# Binder notes: a helical face on a winged helix-turn-helix regulator

A pair of neighbouring prolines is the most distinctive feature of this site. They sit at the start of a target helix whose exposed face is mostly aliphatic, with a few charged side chains among the greasy ones. The target is a winged helix-turn-helix transcriptional regulator from Candidatus Verstraetearchaeota, and the binder is a 94-residue helical miniprotein.

The structures here are computed models, and each verdict on binding comes from a predicted score of the interface, not from a measured affinity. Whether any of these designs binds in reality is unknown.

Target sequence: MYRSTKVSAFSSSRTNIVPPLEILEESLKKICSRVLTDIQKKILLHIMENEHSELTISGYVKEISELLKIPESTVKWNLRLLRDLQFIEGGTIYRKGIPVKLTYSGLIVAEEIRRKIK

Starting binder sequence: QDDNEEILKAFEEYFLSGPISSARLLKYLKMFLEIYKFMKENDTGSEEDMEELVAMLEMLARYVEKFPGSFSDEIKKIAKKIKKEIKKLIKESR

Here is the predicted structure of the unmutated complex.
């Protein structure tokens, strides 16, 4: 079954129509860059830069606490918040041995944060 | 209201023109709802940020309701929850 004429026109249409998915992603990036705290931004960037090391939640807690000079309890709280926002996955209390990774949403937010820092 | 209405119109035209991944839609619904809760719980973000977020949530929920046969029961439940949250927000504003 071929797609409708509307789908064809949309995919090849004029530049004044912005795809809704891109609009949602731009809204996400704009809102999060303003509402996340500096600590939360730094944690998200650190995970993006170190995802290849496949650290667990406890590894990130210790490393970030030392890096940012803040209590481990503060790091734990912020990691849970980033997980609730769906920017990271893995490393829950029931899955401590699983590496913490960025989600797609976490990646696009972290990239936007990095871009603004220059 | 101009920019938000243009965004909503573009969103409706995109969804009406063809199928979109239900998994991706569900992910965005959940993510924007969590951001809404975060902003409310921490009293953070501007009124413009909140209005934009609510507009996105309302648009997504209305789209799900327009095409009930196209979406899973899970997505329909989330859309109904979003509608309830938006109605609550309106009542809290007066």
């Amino acid at each position: 079954m071929y797609r409708s004429t509307k789908v064809s026109a949309f995919s090849s249409s004029r530049t004044n129509i912005v795809p809704p998915l891109e609009i949602l992603e731009e809204s996400l990036k704009k809102i999060c860059s303003r509402v996340l705290t500096d600590i939360q931004k730094k944690i998200l960037l650190h995970i993006m830069e170190n995802e290849h090391s496949e650290l667990t939640i406890s590894g990130y807690v210790k490393e970030i606490s030392e890096l940012l000079k803040i209590p481990e309890s503060t790091v734990k709280w912020n990691l849970r918040l980033l997980r609730d926002l769906q920017f990271i996955e893995g490393g829950t209390i029931y899955r401590k041995g699983i590496p913490v990774k960025l989600t797609y949403s976490g990646l696009i937010v972290a990239e936007e944060i990095r871009r603004k820092i220059k | 209201q101009d920019d938000n209405e243009e965004i909503l119109k573009a969103f409706e035209e995109y969804f009406l023109s063809g199928p979109i991944s239900s998994a991706r839609l569900l992910k965005y619904l959940k993510m924007f709802l969590e951001i809404y809760k975060f902003m409310k719980e921490n009293d953070t973000g501007s009124e413009e940020d909140m209005e934009e977020l609510v507009a996105m949530l309302e648009m997504l929920a209305r789209y799900v309701e327009k095409f009930p046969g196209s979406f899973s029961d899970e997505i329909k439940k989330i859309a109904k929850k979003i509608k309830k949250e938006i109605k609550k927000l309106i009542k809290e504003s007066r």

The prolines are target Pro19 and Pro20. The helix runs on through Leu24, Leu28 and Ile31 to Val35, and a second patch lies around Leu81, Asp84 and Leu85. The starting binder has no reliably modelled placement on this surface, so its own contacts cannot be described. Each variant below is compared with the incumbent, the best design so far.

## Helix 2 along the target helix

The first variant is P19F/K30Q/I35L, with one change in the loop before binder helix 2 and two within that helix. Predicted affinity annotation: improvement over the starting design, so all three changes are carried forward. The model now has a dependable pose. Binder Leu35 packs against target Ile31, Cys32 and Leu85, Gln30 makes only slight contact with target Gln86, and Phe19 has no lasting contact. Isoleucine and leucine are equally greasy, so side-chain shape may matter at 35, but the three changes are not separated.

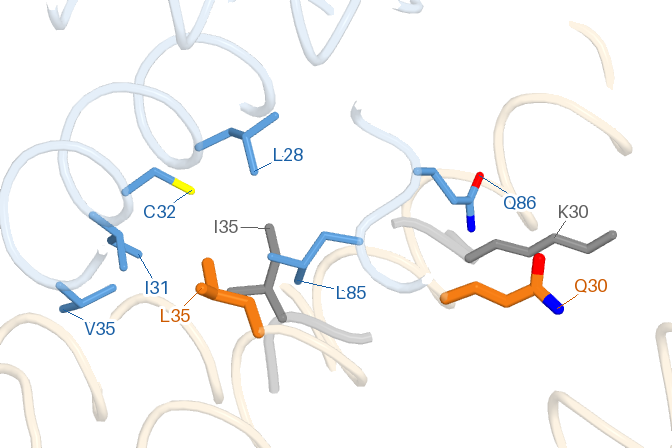
Close-up of I35L and K30Q near target Ile31, Cys32, Leu85 and Gln86, with the old side chains gray, the new ones orange and the target's residues blue. Here and below, any dashes link polar atoms that lie close in one sampled model; the text counts only contacts that most of the models share.

Next comes Y28F/E52I/M56V, in binder helices 2 and 3. With these changes, the binder is expected to bind less tightly, and the incumbent stays. Tyr28 packs on target Leu21 and Leu24 and hydrogen-bonds to Glu25; Phe28 keeps the packing but loses the bond. Glu52 has a hydrogen bond to Ser27, a salt bridge with Lys30 and packing on Ser27 and Ile31, whereas Ile52 only grazes Ser27 and Ile31. Met56 packs on Leu24, and Val56 touches it lightly. The likeliest reason is the lost polar and charged pairing, though the whole pose also shifts.

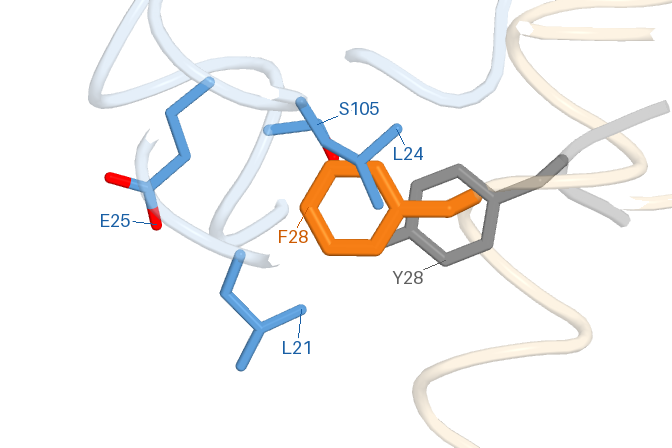
Close-up of Y28F near target Leu21, Leu24 and Glu25.

The variant M31F/F38Y/M59Q touches helix 2 twice and helix 3 once. Following these changes, predicted binding to the target is strongly reduced, and the incumbent stays. In the incumbent, Met31 packs on target Gln86 and Ser105, Phe38 on Val35, Gln40 and Leu81, and Met59 lightly meets Leu24. The variant has no dependable pose, so its new contacts are unknown. Extra bulk at 31 is one possible reason, but the model cannot separate it from the other changes.

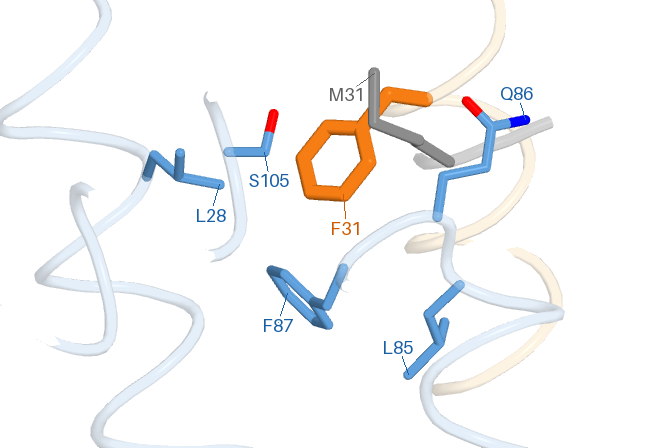
Close-up of M31F near target Gln86 and Ser105.

F38K/T44I/L53A changes the far part of helix 2, the following loop and helix 3. Predicted affinity annotation: decline from the incumbent, which is kept. Phe38 packs on target Val35, Gln40 and Leu81, Thr44 just reaches Val35, and Leu53 packs on Ile31. None of the replacements can be placed reliably. A charged lysine probably suits the aliphatic surroundings of Phe38 poorly, although the other two changes may contribute.

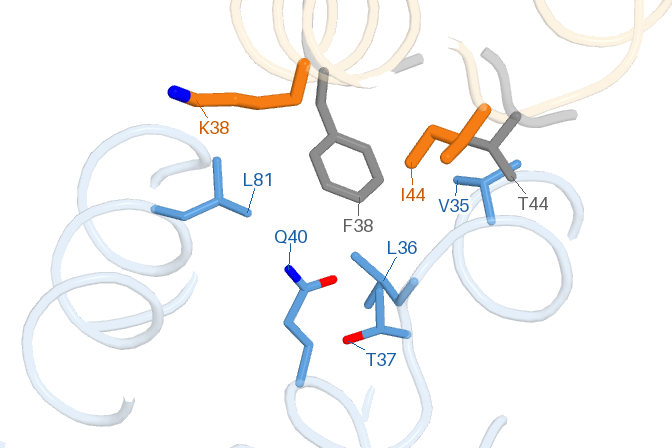
Close-up of F38K and T44I near target Val35, Gln40 and Leu81, with the variant laid onto the earlier design's pose.

I20P/Y28S/M31L/F32W combines a loop change with three in helix 2. With it, the binder is expected to bind much less tightly, and the incumbent stays. Ile20 lightly touches target Leu21, Tyr28 holds Leu21, Leu24 and Glu25, Met31 covers Gln86 and Ser105, and Phe32 packs on Leu24 and Leu28. The variant again lacks a trustworthy pose. Serine is too small to replace the packing of Tyr28, which may be part of the loss; the share of each change is unknown.

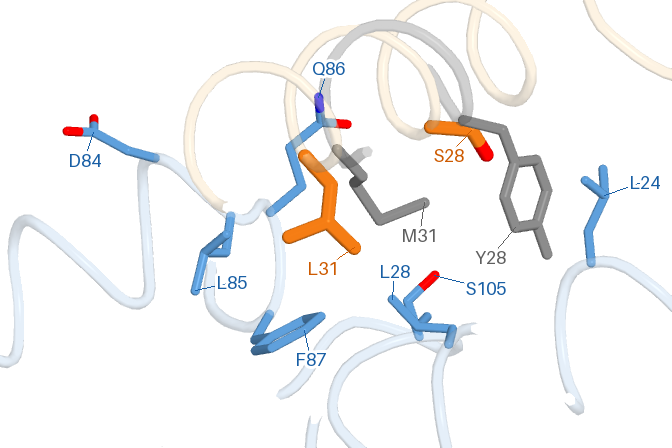
Close-up of M31L and Y28S near target Leu24, Gln86 and Ser105, with the variant laid onto the earlier design's pose.

## Helices 2 and 3 together

I7Q/M31V/F38Y has one change in helix 1 and two in helix 2. Following these changes, predicted binding to the target is enhanced, and the variant becomes the incumbent. Residue 7 has no lasting target contact before or after. Val31 packs on target Leu28 and Gln86, giving up Ser105. Tyr38 keeps Val35 and Leu81, adds Leu85 and hydrogen-bonds to Gln40. Tyrosine plausibly suits this spot because it offers both an aromatic ring and a polar group. F38Y also occurs in the failed M31F/F38Y/M59Q, so it need not be harmful there.

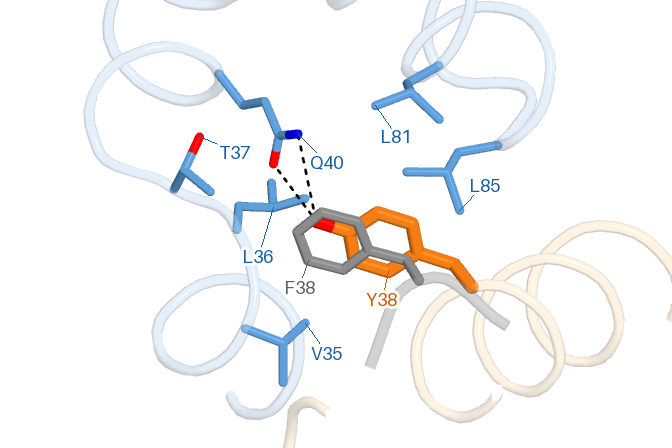
Close-up of F38Y near target Val35, Gln40, Leu81 and Leu85.

F32G/E34Y/M59L works on the same two helices. Predicted affinity annotation: large decline from the incumbent, which is kept. Phe32 packs on target Leu24 and Leu28, while Gly32 merely grazes Leu28. Residue 34 swaps packing on Leu85 for packing on Gln86, and residue 59 has no lasting contact either way. The pose moves, and new contacts by binder Tyr14 and Arg24 do not offset the loss. Glycine has no side chain to fill the place of Phe32, which is a likely reason, if not an isolated one.

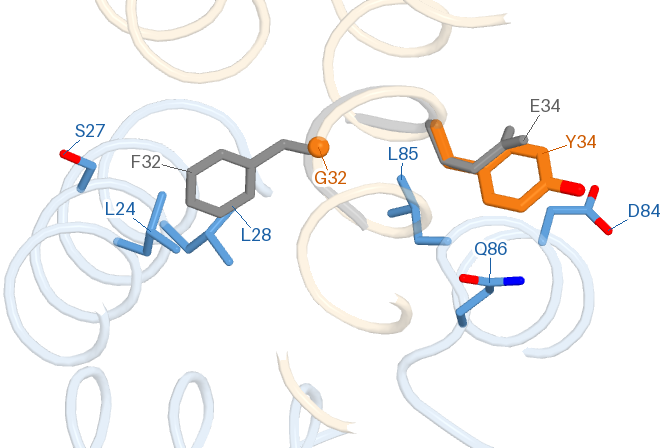
Close-up of E34Y and F32G near target Leu24, Leu28, Leu85 and Gln86.

Y28F/E52I/L53A brings back two changes seen earlier with M56V. With it, the binder is expected to bind more tightly, and it becomes the incumbent. Tyr28 packs on target Leu24 and Glu25 and hydrogen-bonds to Glu25; Phe28 gives up that bond and packs on Leu21, Leu24 and Tyr104. Glu52 hydrogen-bonds to Ser27, while Ile52 packs on Ser27, Lys30 and Ile31. Ala53 retains only a light touch on Ile31. Greater nonpolar packing may outweigh the lost hydrogen bonds. The earlier set failed on a different background and with Val56, so neither shared change is good or bad in itself.

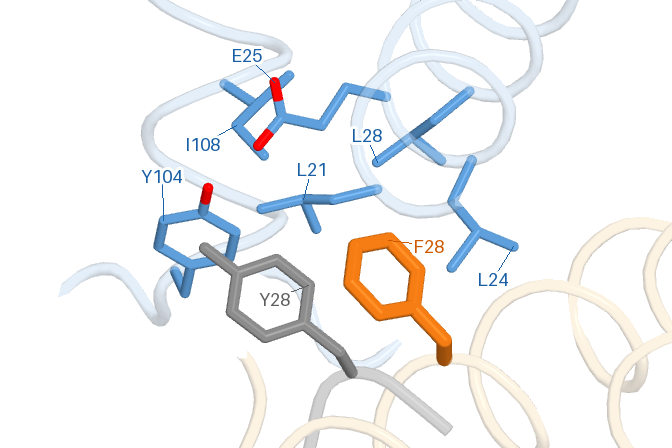
Close-up of Y28F near target Leu21, Leu24, Glu25 and Tyr104.

## Helix 1, the prolines and Asp84

N4Q/F11L/E34K/G69E spans helix 1, helix 2 and a distant loop. Following these changes, predicted binding to the target is enhanced, and the variant becomes the incumbent. Residues 4 and 69 make no lasting contact. Phe11 packs on target Pro20, whereas Leu11 packs on Ile23. Glu34 packs on Leu85; Lys34 keeps that, packs on Asp84 and forms a salt bridge with it. Opposite charge is the probable benefit at 34. Binder Tyr14 also gains packing on Pro19 and Ile23 and a hydrogen bond to Glu22, so the credit remains shared.

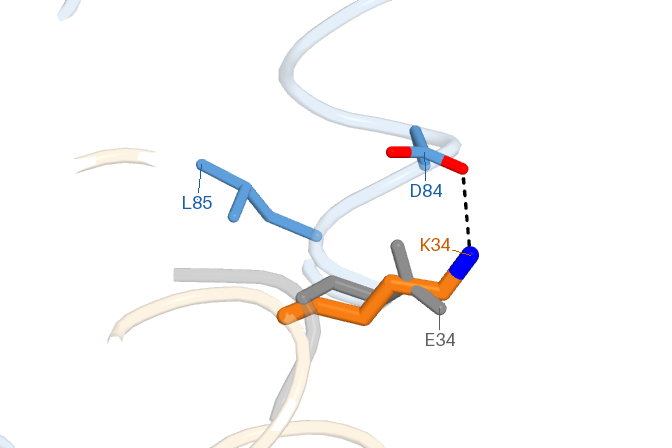
Close-up of E34K near target Asp84 and Leu85.

Q4N/F28Y/E48R/Y63N reverses two earlier changes and adds two in helix 3. Predicted affinity annotation: large decline from the incumbent, which is kept. Residue 4 has no lasting contact. Tyr28 regains its hydrogen bond to target Glu25 but loses Tyr104. Glu48 forms salt bridges with Lys30 and Arg34, and Arg48 makes no steady contact. Tyr63 gives up a slight touch on Pro20. Arginine facing two positive target residues is a plausible cause, though the pose also shifts and Tyr14 loses its bond to Glu22.

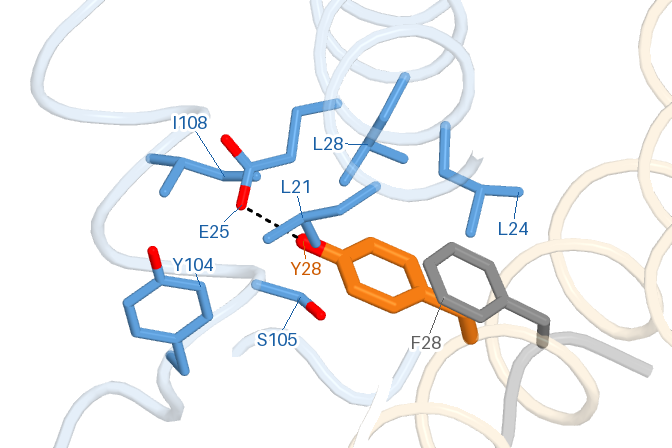
Close-up of F28Y near target Leu24, Glu25 and Tyr104.

E13D/M56V/K88R places one change each in helices 1, 3 and 4. With it, the binder is expected to bind less tightly, and the incumbent stays. Residues 13 and 88 lack steady target contacts in both designs. Met56 packs on target Ile23, Leu24 and Ser27, but Val56 reaches only Leu24. Valine's smaller side chain probably explains that narrower contact. The pose shifts too, and Leu11 and Tyr14 lose contacts near the prolines.

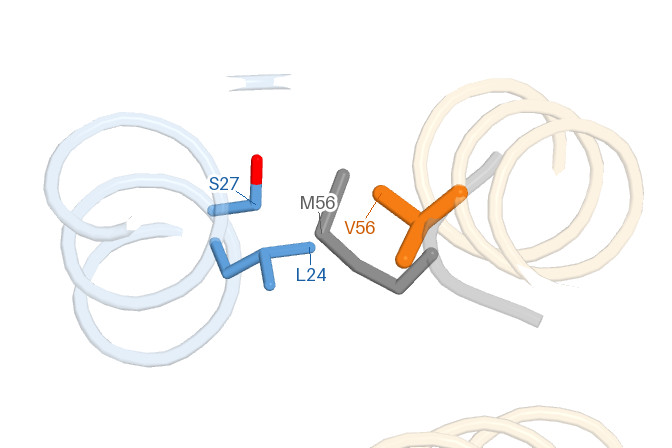
Close-up of M56V near target Leu24 and Ser27, with the old binder laid onto the new pose.

Q4H/L11F/K34G alters helix 1 twice and helix 2 once. Following these changes, predicted binding to the target is reduced, and the incumbent stays. Residue 4 remains without steady contact. Residue 11 moves from target Ile23 back to Pro20. Lys34 gives up its salt bridge with Asp84, and Gly34 only brushes Leu85. Loss of the charged side chain is a likely contributor, but the pose shifts and Tyr14 also loses Glu22 and Ile23.

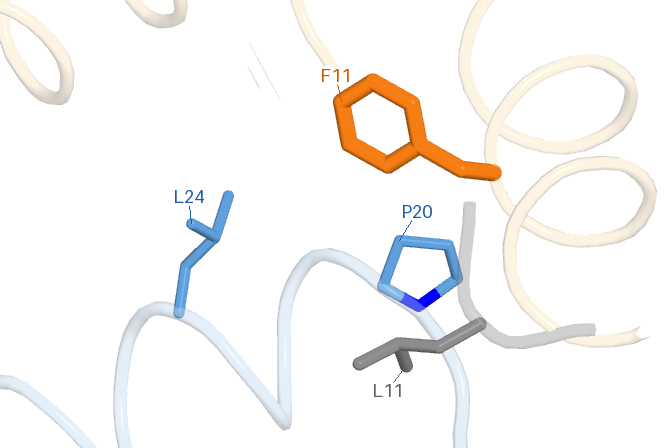
Close-up of L11F near target Pro20, with the old binder laid onto the new pose.

## From the prolines to Val35

D3Q/R24K/F32E/Y38K has one change in helix 1 and three in helix 2. Predicted affinity annotation: large decline from the incumbent, which is kept. Asp3 has no steady contact. Arg24 packs on target Leu21 and Tyr104, Phe32 on Leu24, Ser27, Leu28 and Ile31, and Tyr38 on Val35, Leu81 and Leu85. The variant has no dependable pose. Charged side chains at 32 and 38 probably suit these largely aliphatic neighbours badly, although no single change is isolated.

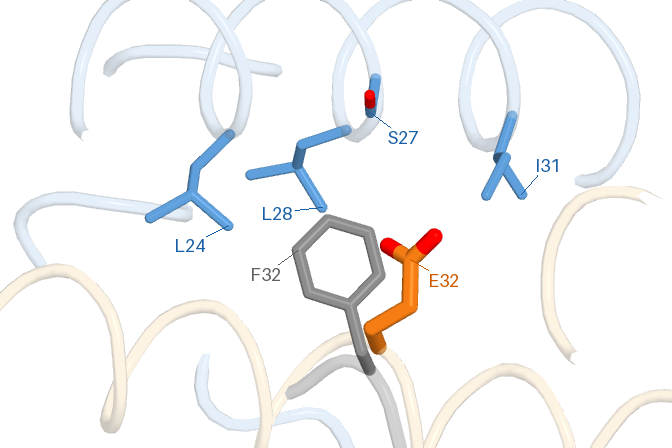
Close-up of F32E near target Leu24, Ser27, Leu28 and Ile31, with the variant laid onto the earlier design's pose.

D3P/I20L/F28I/I52V consists mainly of swaps between nonpolar residues. With it, the binder is expected to bind much less tightly, and the incumbent stays. Residue 3 still makes no steady contact. Ile20 packs on target Pro20 and Leu21; Leu20 holds neither. Ile28 keeps both Leu24 and Tyr104, so its contacts do not explain the loss. Val52 retains Ile31 but not Ser27 or Lys30, perhaps because it is smaller than isoleucine. Tyr14 and Phe15 also lose contacts as the pose shifts.

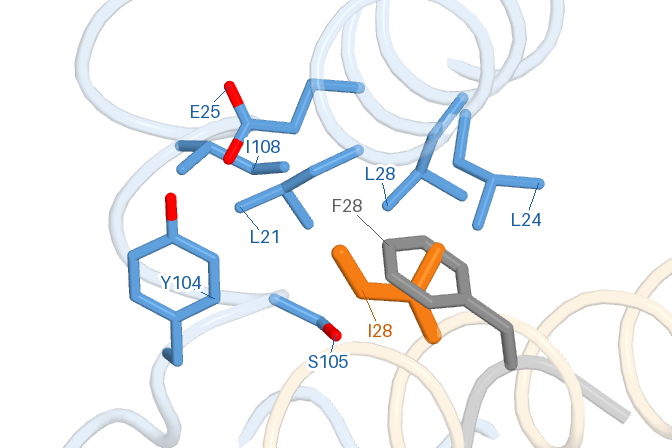
Close-up of F28I near target Leu24 and Tyr104.

F19K/T44I/E51Q/M56V changes two loops and helix 3. Following these changes, predicted binding to the target is reduced, and the incumbent stays. Phe19 loses its slight touch on target Val18 and Pro20. Ile44 packs on Val35, where Thr44 only grazes it, and residue 51 has no lasting contact. Met56 leaves Ile23, Leu24 and Ser27, and Val56 packs on target Phe10 instead. Valine's smaller size may again be a handicap, but the pose has moved and Tyr14 loses Glu22.

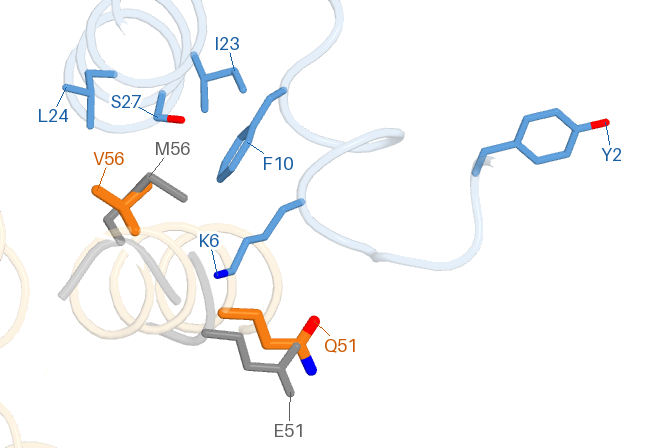
Close-up of M56V and E51Q near target Phe10, Ile23, Leu24 and Ser27.

F15M/K27S/T44F/L60F covers helix 1, helix 2, a loop and helix 3. Predicted affinity annotation: large decline from the incumbent, which is kept. Phe15 packs on target Pro20, Ile23 and Leu24, but Met15 has no steady contact. Ser27 loses a faint touch on Gln86, and Phe60 loses the packing of Leu60 on Leu24. Phe44 gains packing on Val35. Losing the aromatic side chain at 15 is one likely cause; the shifted pose prevents a firmer assignment.

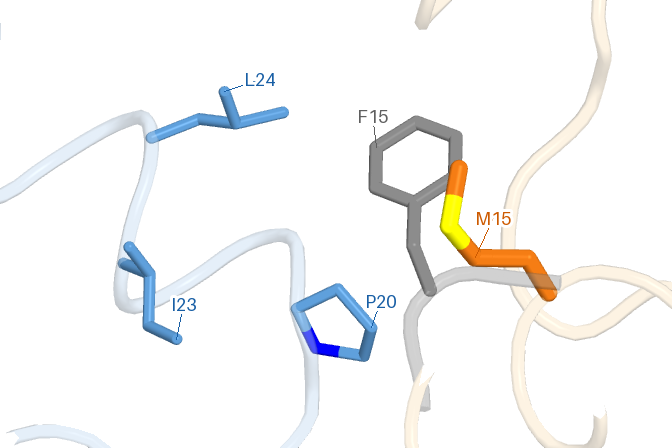
Close-up of F15M near target Pro20, Ile23 and Leu24.

## The whole complex

The overall best is the N4Q/F11L/E34K/G69E variant, with the earlier accepted changes beneath it. It is predicted to bind far better than the starting design, through a confidently modelled interface.

Final binder sequence: QDDQEEQLKALEEYFLSGFISSARLLKFLQVFLKLYKYMKENDTGSEEDMEIAVAMLEMLARYVEKFPESFSDEIKKIAKKIKKEIKKLIKESR

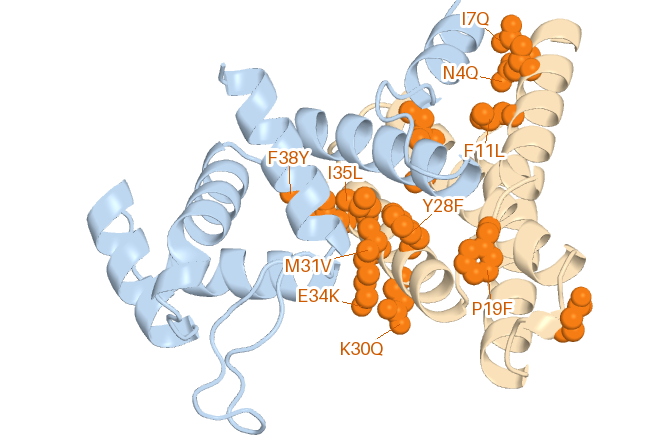
The whole final complex, with the target pale blue, the binder pale orange and the side chains that differ from the start shown as orange spheres.

## What this target wants from a binder

The predictions favor a continuous nonpolar face on binder helix 2. Phe32 covers target Leu24, Ser27, Leu28 and Ile31, and glycine, tryptophan and glutamate there all occur in heavily losing sets. Tyr38 suits Val35, Leu81 and Leu85; lysine appears there only in losing sets. Position 28 favors an aromatic side chain, with phenylalanine in the best design, though the evidence against isoleucine is confounded. Leu35 and Val31 complete this face.

Helix 3 contributes Ile52, Met56 and Leu60. Valine at 56 appears in three losing sets, never alone, so retaining methionine is the cautious choice. Helix 1 supplies Leu11, Tyr14 and Phe15 around Pro19, Pro20 and Ile23, although Tyr14 itself is never varied.

Charge is best matched to its partner: Lys34 with Asp84, and Glu48 and Asp49 with the positive residues Lys30 and Arg34. It is wise to avoid positive charge at 48 and charged side chains at 32 or 38. Added packing is no guarantee either, since larger nonpolar residues at 44 gain Val35 in two variants that still lose. Most changes arrive in groups, so these are preferences to test, not rules.